The starting design was a 67-residue minibinder set against RsmD, a 16S rRNA (guanine(966)-N(2))-methyltransferase from Hyphomicrobiales.

Target sequence: MRIVGGRFRGRALVTPSTNAIRPTTDRTRESLFNILAHNFPDKVEGARVLDLFAGTGALGLEALSRGARYATFVEESAEGRGLLRQNIEAFSLQGHTKILRRDACQLGIVGTMEPFDLVFADPPYGRRTGEKAFLSALQGGWLNPDALLVLEEDAEAALELDERFVVLEERNYGGTIIRLIQLKAAE

Starting binder sequence: MTRVERLQAKLKQLITEAGGYQREKQALRAAGEDVEEVERKYAEVREEYRRYFRLYQEALAEEAAAQ

Structure prediction before any mutation:
């Protein structure tokens, strides 16, 4: 698993070494960021990023490599947070990142943190956990009004999104679907 | 309209304004023009949204407590 673009392109990520489908995962992440660059040209540069199911941090670290200003990683597991710290340290990104030990579906209020512009959710499949996490972020005040939310999910999973969100685009990548989502505006 | 409903309407208006400034910024940047003023207006909308969102959260809590 490697960073695909930006200033850290080609740098390896520390990951669990087992069943990784590395080329397909890197390919999906590349396709996502190509869509962001083409259809949302100012969304990554300078962004405050929220990675709600961070794992190794691949999505948030890719965004930082491509010009995002700051990334907050939500990771409930000790193993995931350990991998995150190793990757963050390897890139010298400690001053541009924060790791939160929280359940992404129960974030609480944002408090004194600034809200976020670009939000990723790549949850475990089949539980509508991504939708719950987005609702948690909305309810807690974590979202800027123009936030772009990216949901990566099993293509066969049913989508049940709170009415305050709207799907802008969907892309299917051989059993994985990526949805680009934002808050509904006034009509 | 209730206080919650008025705050929701204001929040939706600010979402619309933020989207408008983002589109304007993209157009100015594509034309090679300065984006400083639109970025300033956008920053003001984001700050106002954050302020109204806190008021909205407070209003929801007050309604729940009155239940």
């Amino acid at each position: 698993m490697r960073i695909v673009g930006g200033r850290f392109r080609g740098r390896a990520l520390v990951t669990p070494s087992t069943n990784a489908i590395r080329p397909t995962t890197d390919r999906t992440r590349e396709s996502l960021f190509n869509i962001l660059a083409h259809n949302f040209p100012d969304k990554v540069e300078g962004a405050r990023v929220l990675d709600l199911f961070a794992g190794t941090g691949a999505l948030g670290l890719e965004a930082l490599s491509r010009g995002a200003r700051y990334a907050t990683f939500v990771e409930e597991s000790a193993e995931g947070r350990g991998l995150l710290r190793q990757n963050i340290e390897a890139f010298s990104l400690q001053g541009h990142t924060k790791i939160l030990r929280r359940d992404a579906c129960q974030l609480g209020i944002v408090g004194t943190m600034e809200p976020f512009d670009l939000v990723f959710a790549d949850p475990p499949y089949g539980r509508r956990t991504g939708e719950k996490a987005f609702l948690s972020a909305l309810q807690g005040g974590w979202l800027n009004p123009d936030a772009l939310l990216v949901l990566e999910e099993d293509a066969e999973a049913a989508l049940e999104l709170d009415e305050r969100f709207v799907v802008l685009e969907e892309r299917n990548y051989g059993g994985t679907i990526i949805r680009l989502i934002q808050l509904k505006a006034a009509e | 309209m209730t206080r919650v409903e008025r705050l929701q309407a204001k929040l939706k208006q600010l979402i619309t304004e933020a989207g408008g400034y983002q589109r304007e910024k993209q157009a100015l940047r594509a034309a090679g023009e300065d984006v400083e003023e639109v970025e300033r207006k956008y920053a003001e909308v984001r700050e106002e949204y954050r302020r109204y969102f806190r008021l909205y959260q407070e209003a929801l809590a007050e309604e729940a407590a009155a239940q």

Every structure and binding outcome here was predicted by computation, not measured.

Two binder helices lay across a site made mostly of target loops. On helix 1, K12 and T16 hydrogen-bonded to the target's terminal A186, and R29 formed a salt bridge with target D42. On helix 2, R46 paired with target D117, F53 rested against target L138, Q139 and G141, and R50 and Q57 hydrogen-bonded to the target backbone. Between the helices, binder I15, A18, R46 and Y49 gathered around target P145, while binder Q22 and Y42 hydrogen-bonded to neighboring D146.

Each variant was built on the template, meaning the best design up to that point.

## Variant 1: Q8E+K12L

Predicted engagement of the target intensified with Q8E+K12L. On helix 1, K12 had touched target A186 and shared a backbone hydrogen bond with it. Leucine gave up that bond but lay against both A185 and A186, plausibly a better nonpolar match for two alanines. Position 8 made no lasting contact either way, though neither mutation was tested alone. This variant became the template.

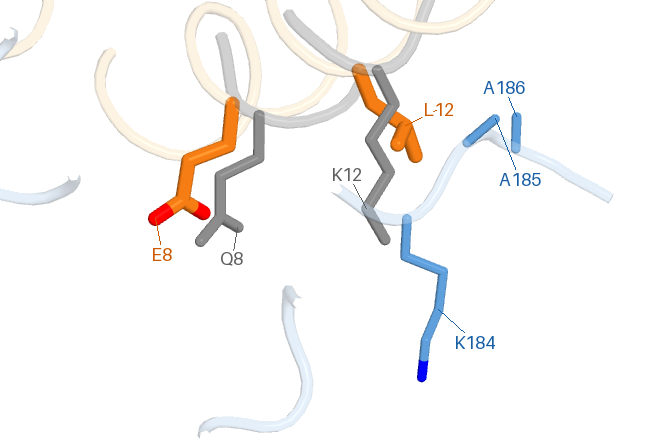
K12L and Q8E near target K184, A185 and A186, with old side chains gray, new ones orange and target residues blue. The close-ups each come from a single predicted structure, whose polar contacts are dashed; the discussion ignores those that don't recur across predictions.

## Variant 2: L12F

The thing to know about L12F is that it weakened the modelled interaction. Phenylalanine met the same target residues as leucine, A185 and A186, so the contacts did not explain the loss. A rigid ring may have fitted this small surface less comfortably. L12 stayed.

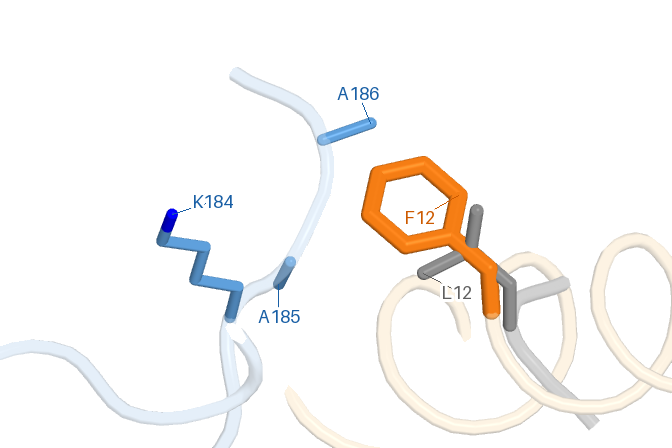
L12F beside target K184, A185 and A186.

## Variant 3: A18L

When A18L was examined, predicted binding was greatly diminished. The helix 1 alanine had sat against target P145, and with leucine the binder could no longer be placed reliably. There was probably room for a methyl group and little more, and the template kept A18.

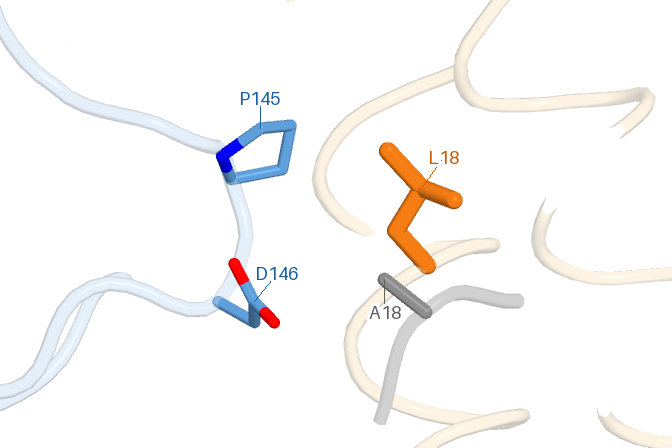
A18L with target P145 and D146.

## Variant 4: I15F+K25H+R29H

I15F+K25H+R29H was flagged for a large predicted affinity loss and dropped. On helix 1, I15 had nestled among target P145, L183 and A185, while K25 grazed target D42 and R29 paired with it. No dependable binding arrangement emerged for the variant. Crowding by phenylalanine or the loss of charge with mostly neutral histidines could each have contributed.

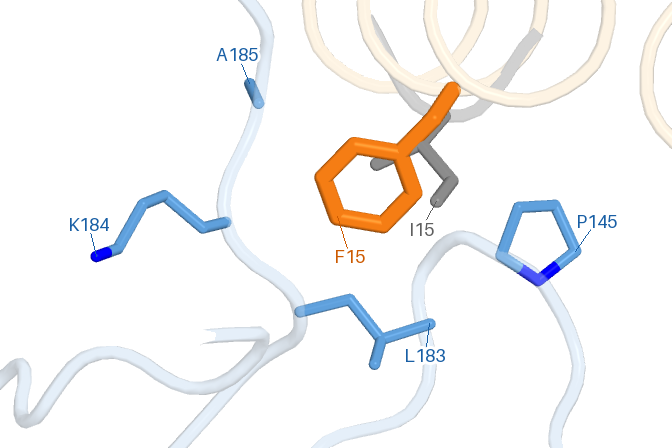
I15F laid onto the template's pose, with target P145, L183 and A185.

## Variant 5: I15F+T16F

For I15F+T16F, the prediction was sharply reduced binding, and the template stood. The mutations replaced the isoleucine beside target P145 and the threonine that hydrogen-bonded to the target's A186 backbone, leaving the binder's placement uncertain. Adjacent rings may have been too bulky, and phenylalanine lacks threonine's hydroxyl. I15F was again a suspect, but was not isolated.

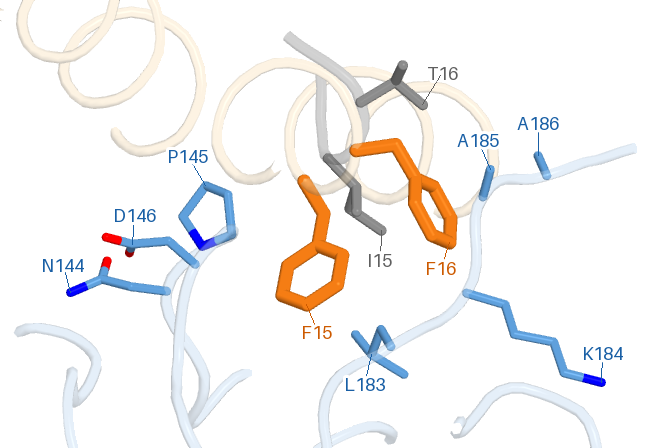
I15F+T16F with target N144 to D146 and L183 to A186.

## Variant 6: R29D+R46H+Q57T

The predicted outcome for R29D+R46H+Q57T was a large loss of affinity. The template's arginines had formed salt bridges with target D42 and D117, and Q57 had reached the backbone of target Q139 and G140. The variant gave no trustworthy complex and was discarded. Aspartate might repel D42, while histidine and threonine might fall short of the old partners.

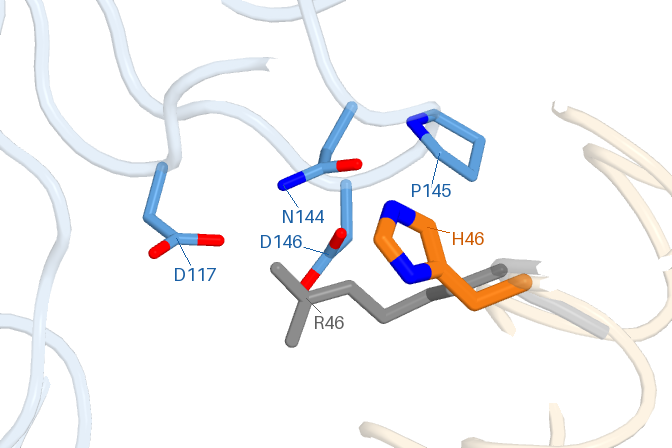
R46H laid onto the template's pose, with target D117, N144, P145 and D146.

## Variant 7: I15T+A30E

Modelled engagement waned steeply with I15T+A30E, so neither mutation was kept. T15 still met target P145 and L183 but lost A185, suggesting that a smaller, polar residue covered this nonpolar patch poorly. Position 30, farther along helix 1, had no stable target partner before or after, although an indirect effect of its new charge remained possible.

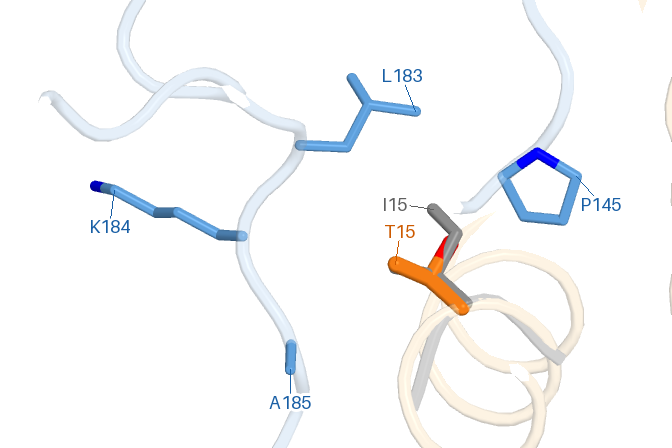
I15T among target P145, L183, K184 and A185.

## Variant 8: Q57S

The main point about Q57S is that it weakened the predicted interaction. The helix 2 glutamine had hydrogen-bonded to the backbone of target Q139 and G140, whereas serine held no consistent contact. Serine can form hydrogen bonds too, but was apparently too short to span the gap. Q57 was retained.

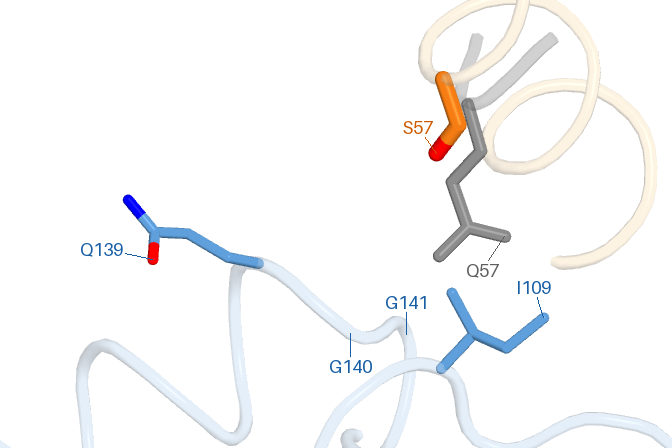
Q57S with target I109, Q139, G140 and G141.

## Variant 9: L12M+K25G+R29F

L12M+K25G+R29F was examined next, and computed binding was much diminished. These helix 1 positions had touched the target's terminal alanines at one end and D42 at the other, but the new contacts could not be established. Phenylalanine could not preserve the salt bridge, and glycine may have loosened the helix. Methionine's share was unknown, and the template stayed.

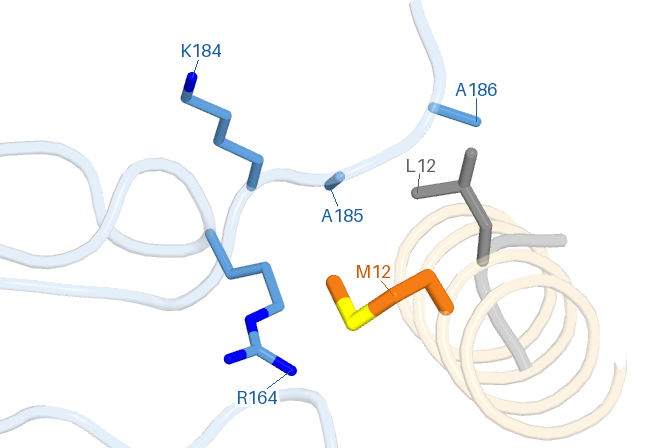
L12M with target R164, K184, A185 and A186.

## Variant 10: Q22L

Q22L drew a flag for a predicted affinity loss and was set aside. Both glutamine and leucine only brushed target K43 and D146 from helix 1, so the contacts offered no clear cause. A greasy side chain may have been a poor neighbor for two charged residues.

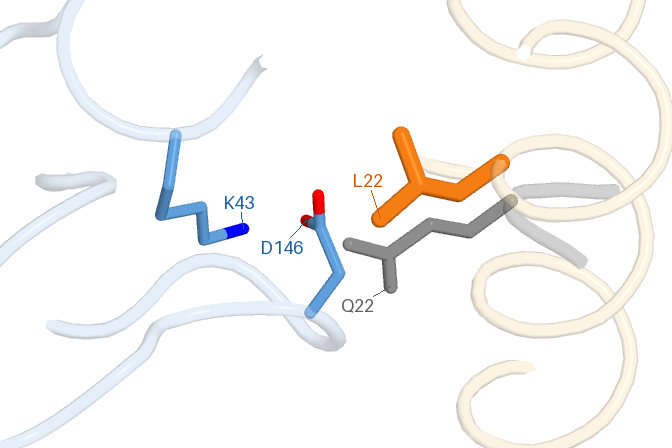
Q22L near target K43 and D146.

## Variant 11: L14F+K25E+F53V

The computed call on L14F+K25E+F53V was greatly reduced binding. Binder L14 and K25 had skimmed target P145 and D42, respectively, and F53 had leaned on target Q139 and G141. The variant found no convincing placement and was dropped. Extra bulk near the proline, an acid near D42 and shorter reach at position 53 were all possible causes.

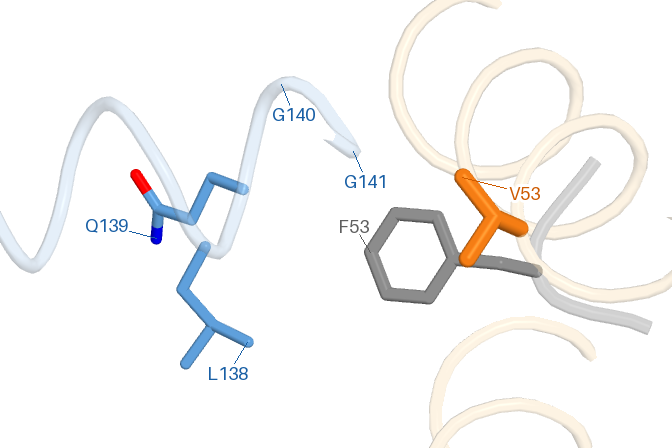
F53V opposite target L138 to G141.

## Variant 12: F53L+Q57N

With F53L+Q57N, predicted engagement fell sharply. On helix 2, L53 kept target G141 but lost Q139, while N57 kept the backbone hydrogen bond to Q139 but lost G140. Elsewhere, binder L12 parted from target A185, and binder R46 from target N144. Shortening both side chains may have shifted the whole binder. Neither mutation was adopted.

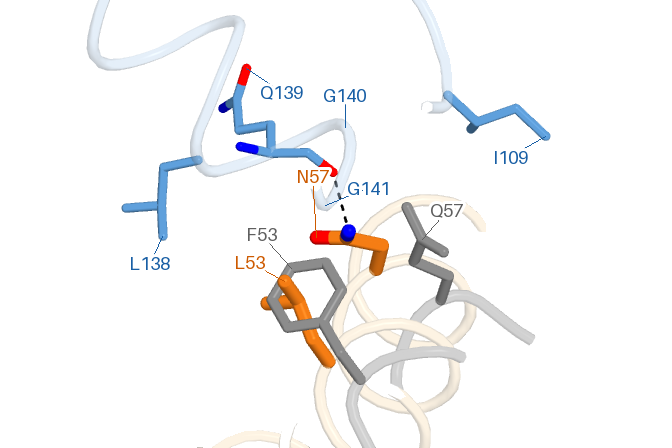
F53L+Q57N with target I109 and L138 to G141.

## Variant 13: F53R

F53R weakened the computed interaction with the target. Arginine traded the ring's contacts with target Q139 and G141 for contact with L138, including a hydrogen bond to its backbone. That bond apparently did not repay the lost packing or the cost of partly burying a charge. The template was unchanged.

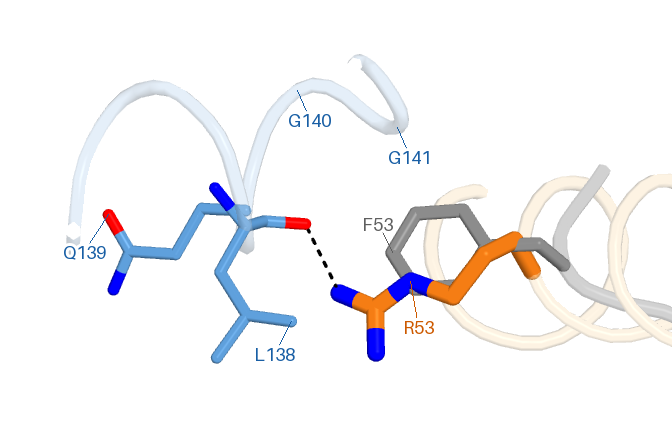
F53R beside target L138 to G141.

## Variant 14: Q22S

When Q22S was examined, predicted binding was enhanced. Glutamine had lightly touched target K43 and D146, and serine only grazed D146, so no new contact accounted for the gain. Compared with glutamine or leucine, a small polar residue may have sat more easily beside the charged pair. S22 entered the template.

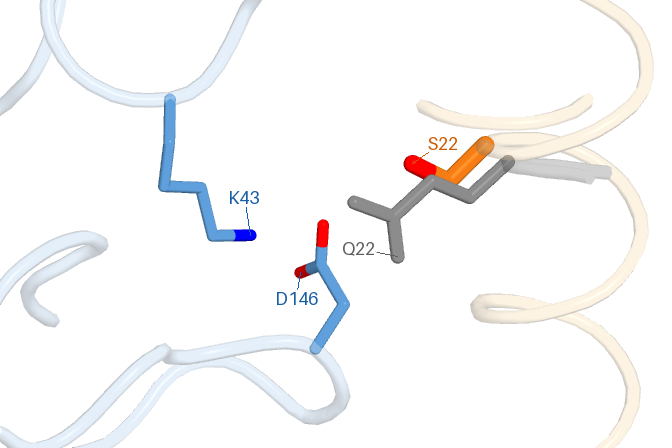
Q22S near target K43 and D146.

## Variant 15: S22E+R50H+Y56L

S22E+R50H+Y56L was flagged for a large loss of computed affinity. E22 gained a salt bridge with target K43 but sat near the like charge of D146. On helix 2, H50 stayed against target P115 while exchanging arginine's hydrogen bond to the M113 backbone for one to N144. L56 lost tyrosine's faint touch on target R164, and binder Q57 lost its bond to target Q139. Together these changes seemingly outweighed the new salt bridge, and none was kept.

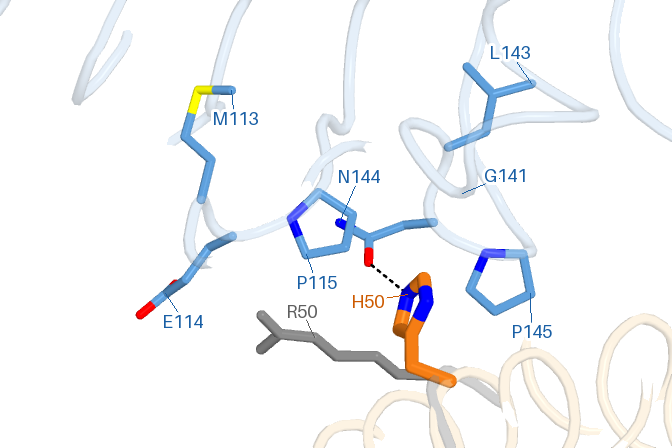
R50H with target M113, P115, N144 and their neighbors.

## Variant 16: G19I+Y42L+F53M

For G19I+Y42L+F53M, the prediction was enhanced binding. On helix 1, G19 had lacked a steady partner, whereas I19 lay against target D146 and Q182. On helix 2, L42 lost tyrosine's hydrogen bond and merely brushed D146, and M53 touched target L138, Q139 and G141 more lightly than phenylalanine had.

Elsewhere, binder S22 settled against target D146 and hydrogen-bonded to K43, binder Q26 bonded to the target's N39 backbone, and binder I15 lost target A185. A closer overall fit along helix 1 may have outweighed looser contacts on helix 2, but no single mutation could be credited. All three were carried forward.

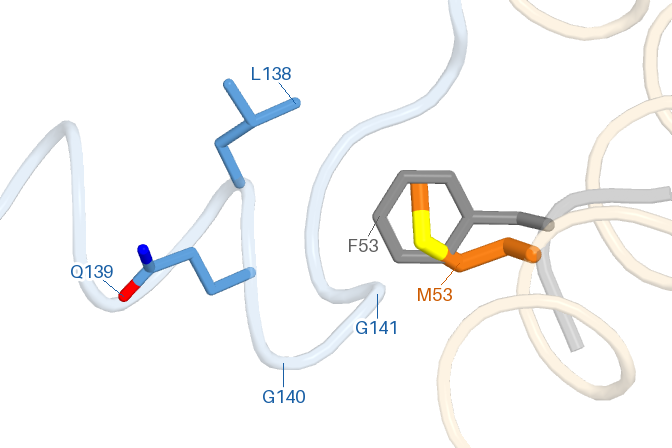
F53M opposite target L138 to G141.

## The final design

The best design carried Q8E+K12L+G19I+Q22S+Y42L+F53M. It was predicted to bind far better than the start, with a confidently modelled interface.

Final binder sequence: MTRVERLEAKLLQLITEAIGYSREKQALRAAGEDVEEVERKLAEVREEYRRYMRLYQEALAEEAAAQ

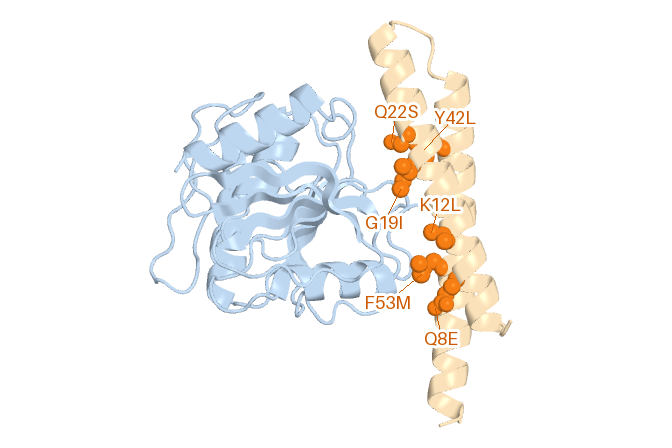
The whole final complex, with the target pale blue, the binder pale orange and side chains that differ from the start as orange spheres.

## What this target wants

The predictions favored a snug nonpolar fit around target P145, with aliphatic I15 and small A18 alongside the untested Y49. Toward the target's terminal alanines, they favored leucine at binder position 12, with T16 supplying a hydrogen bond. The best designs kept R29 and R46 facing target aspartates, and long polar R50 and Q57 reaching the target backbone, although only Q57 of these four was tested alone.

Near target D146, the predictions favored small, polar serine at binder position 22, and isoleucine at 19 in combination with L42 and M53. Position 53 fared best in designs with phenylalanine or methionine.

Single mutations argued against extra bulk at binder positions 12 and 18, leucine at 22, arginine at 53 and a short side chain at 57. Combined mutations suggested, less directly, avoiding aromatic or polar residues at 15 and the removal of the interface arginines.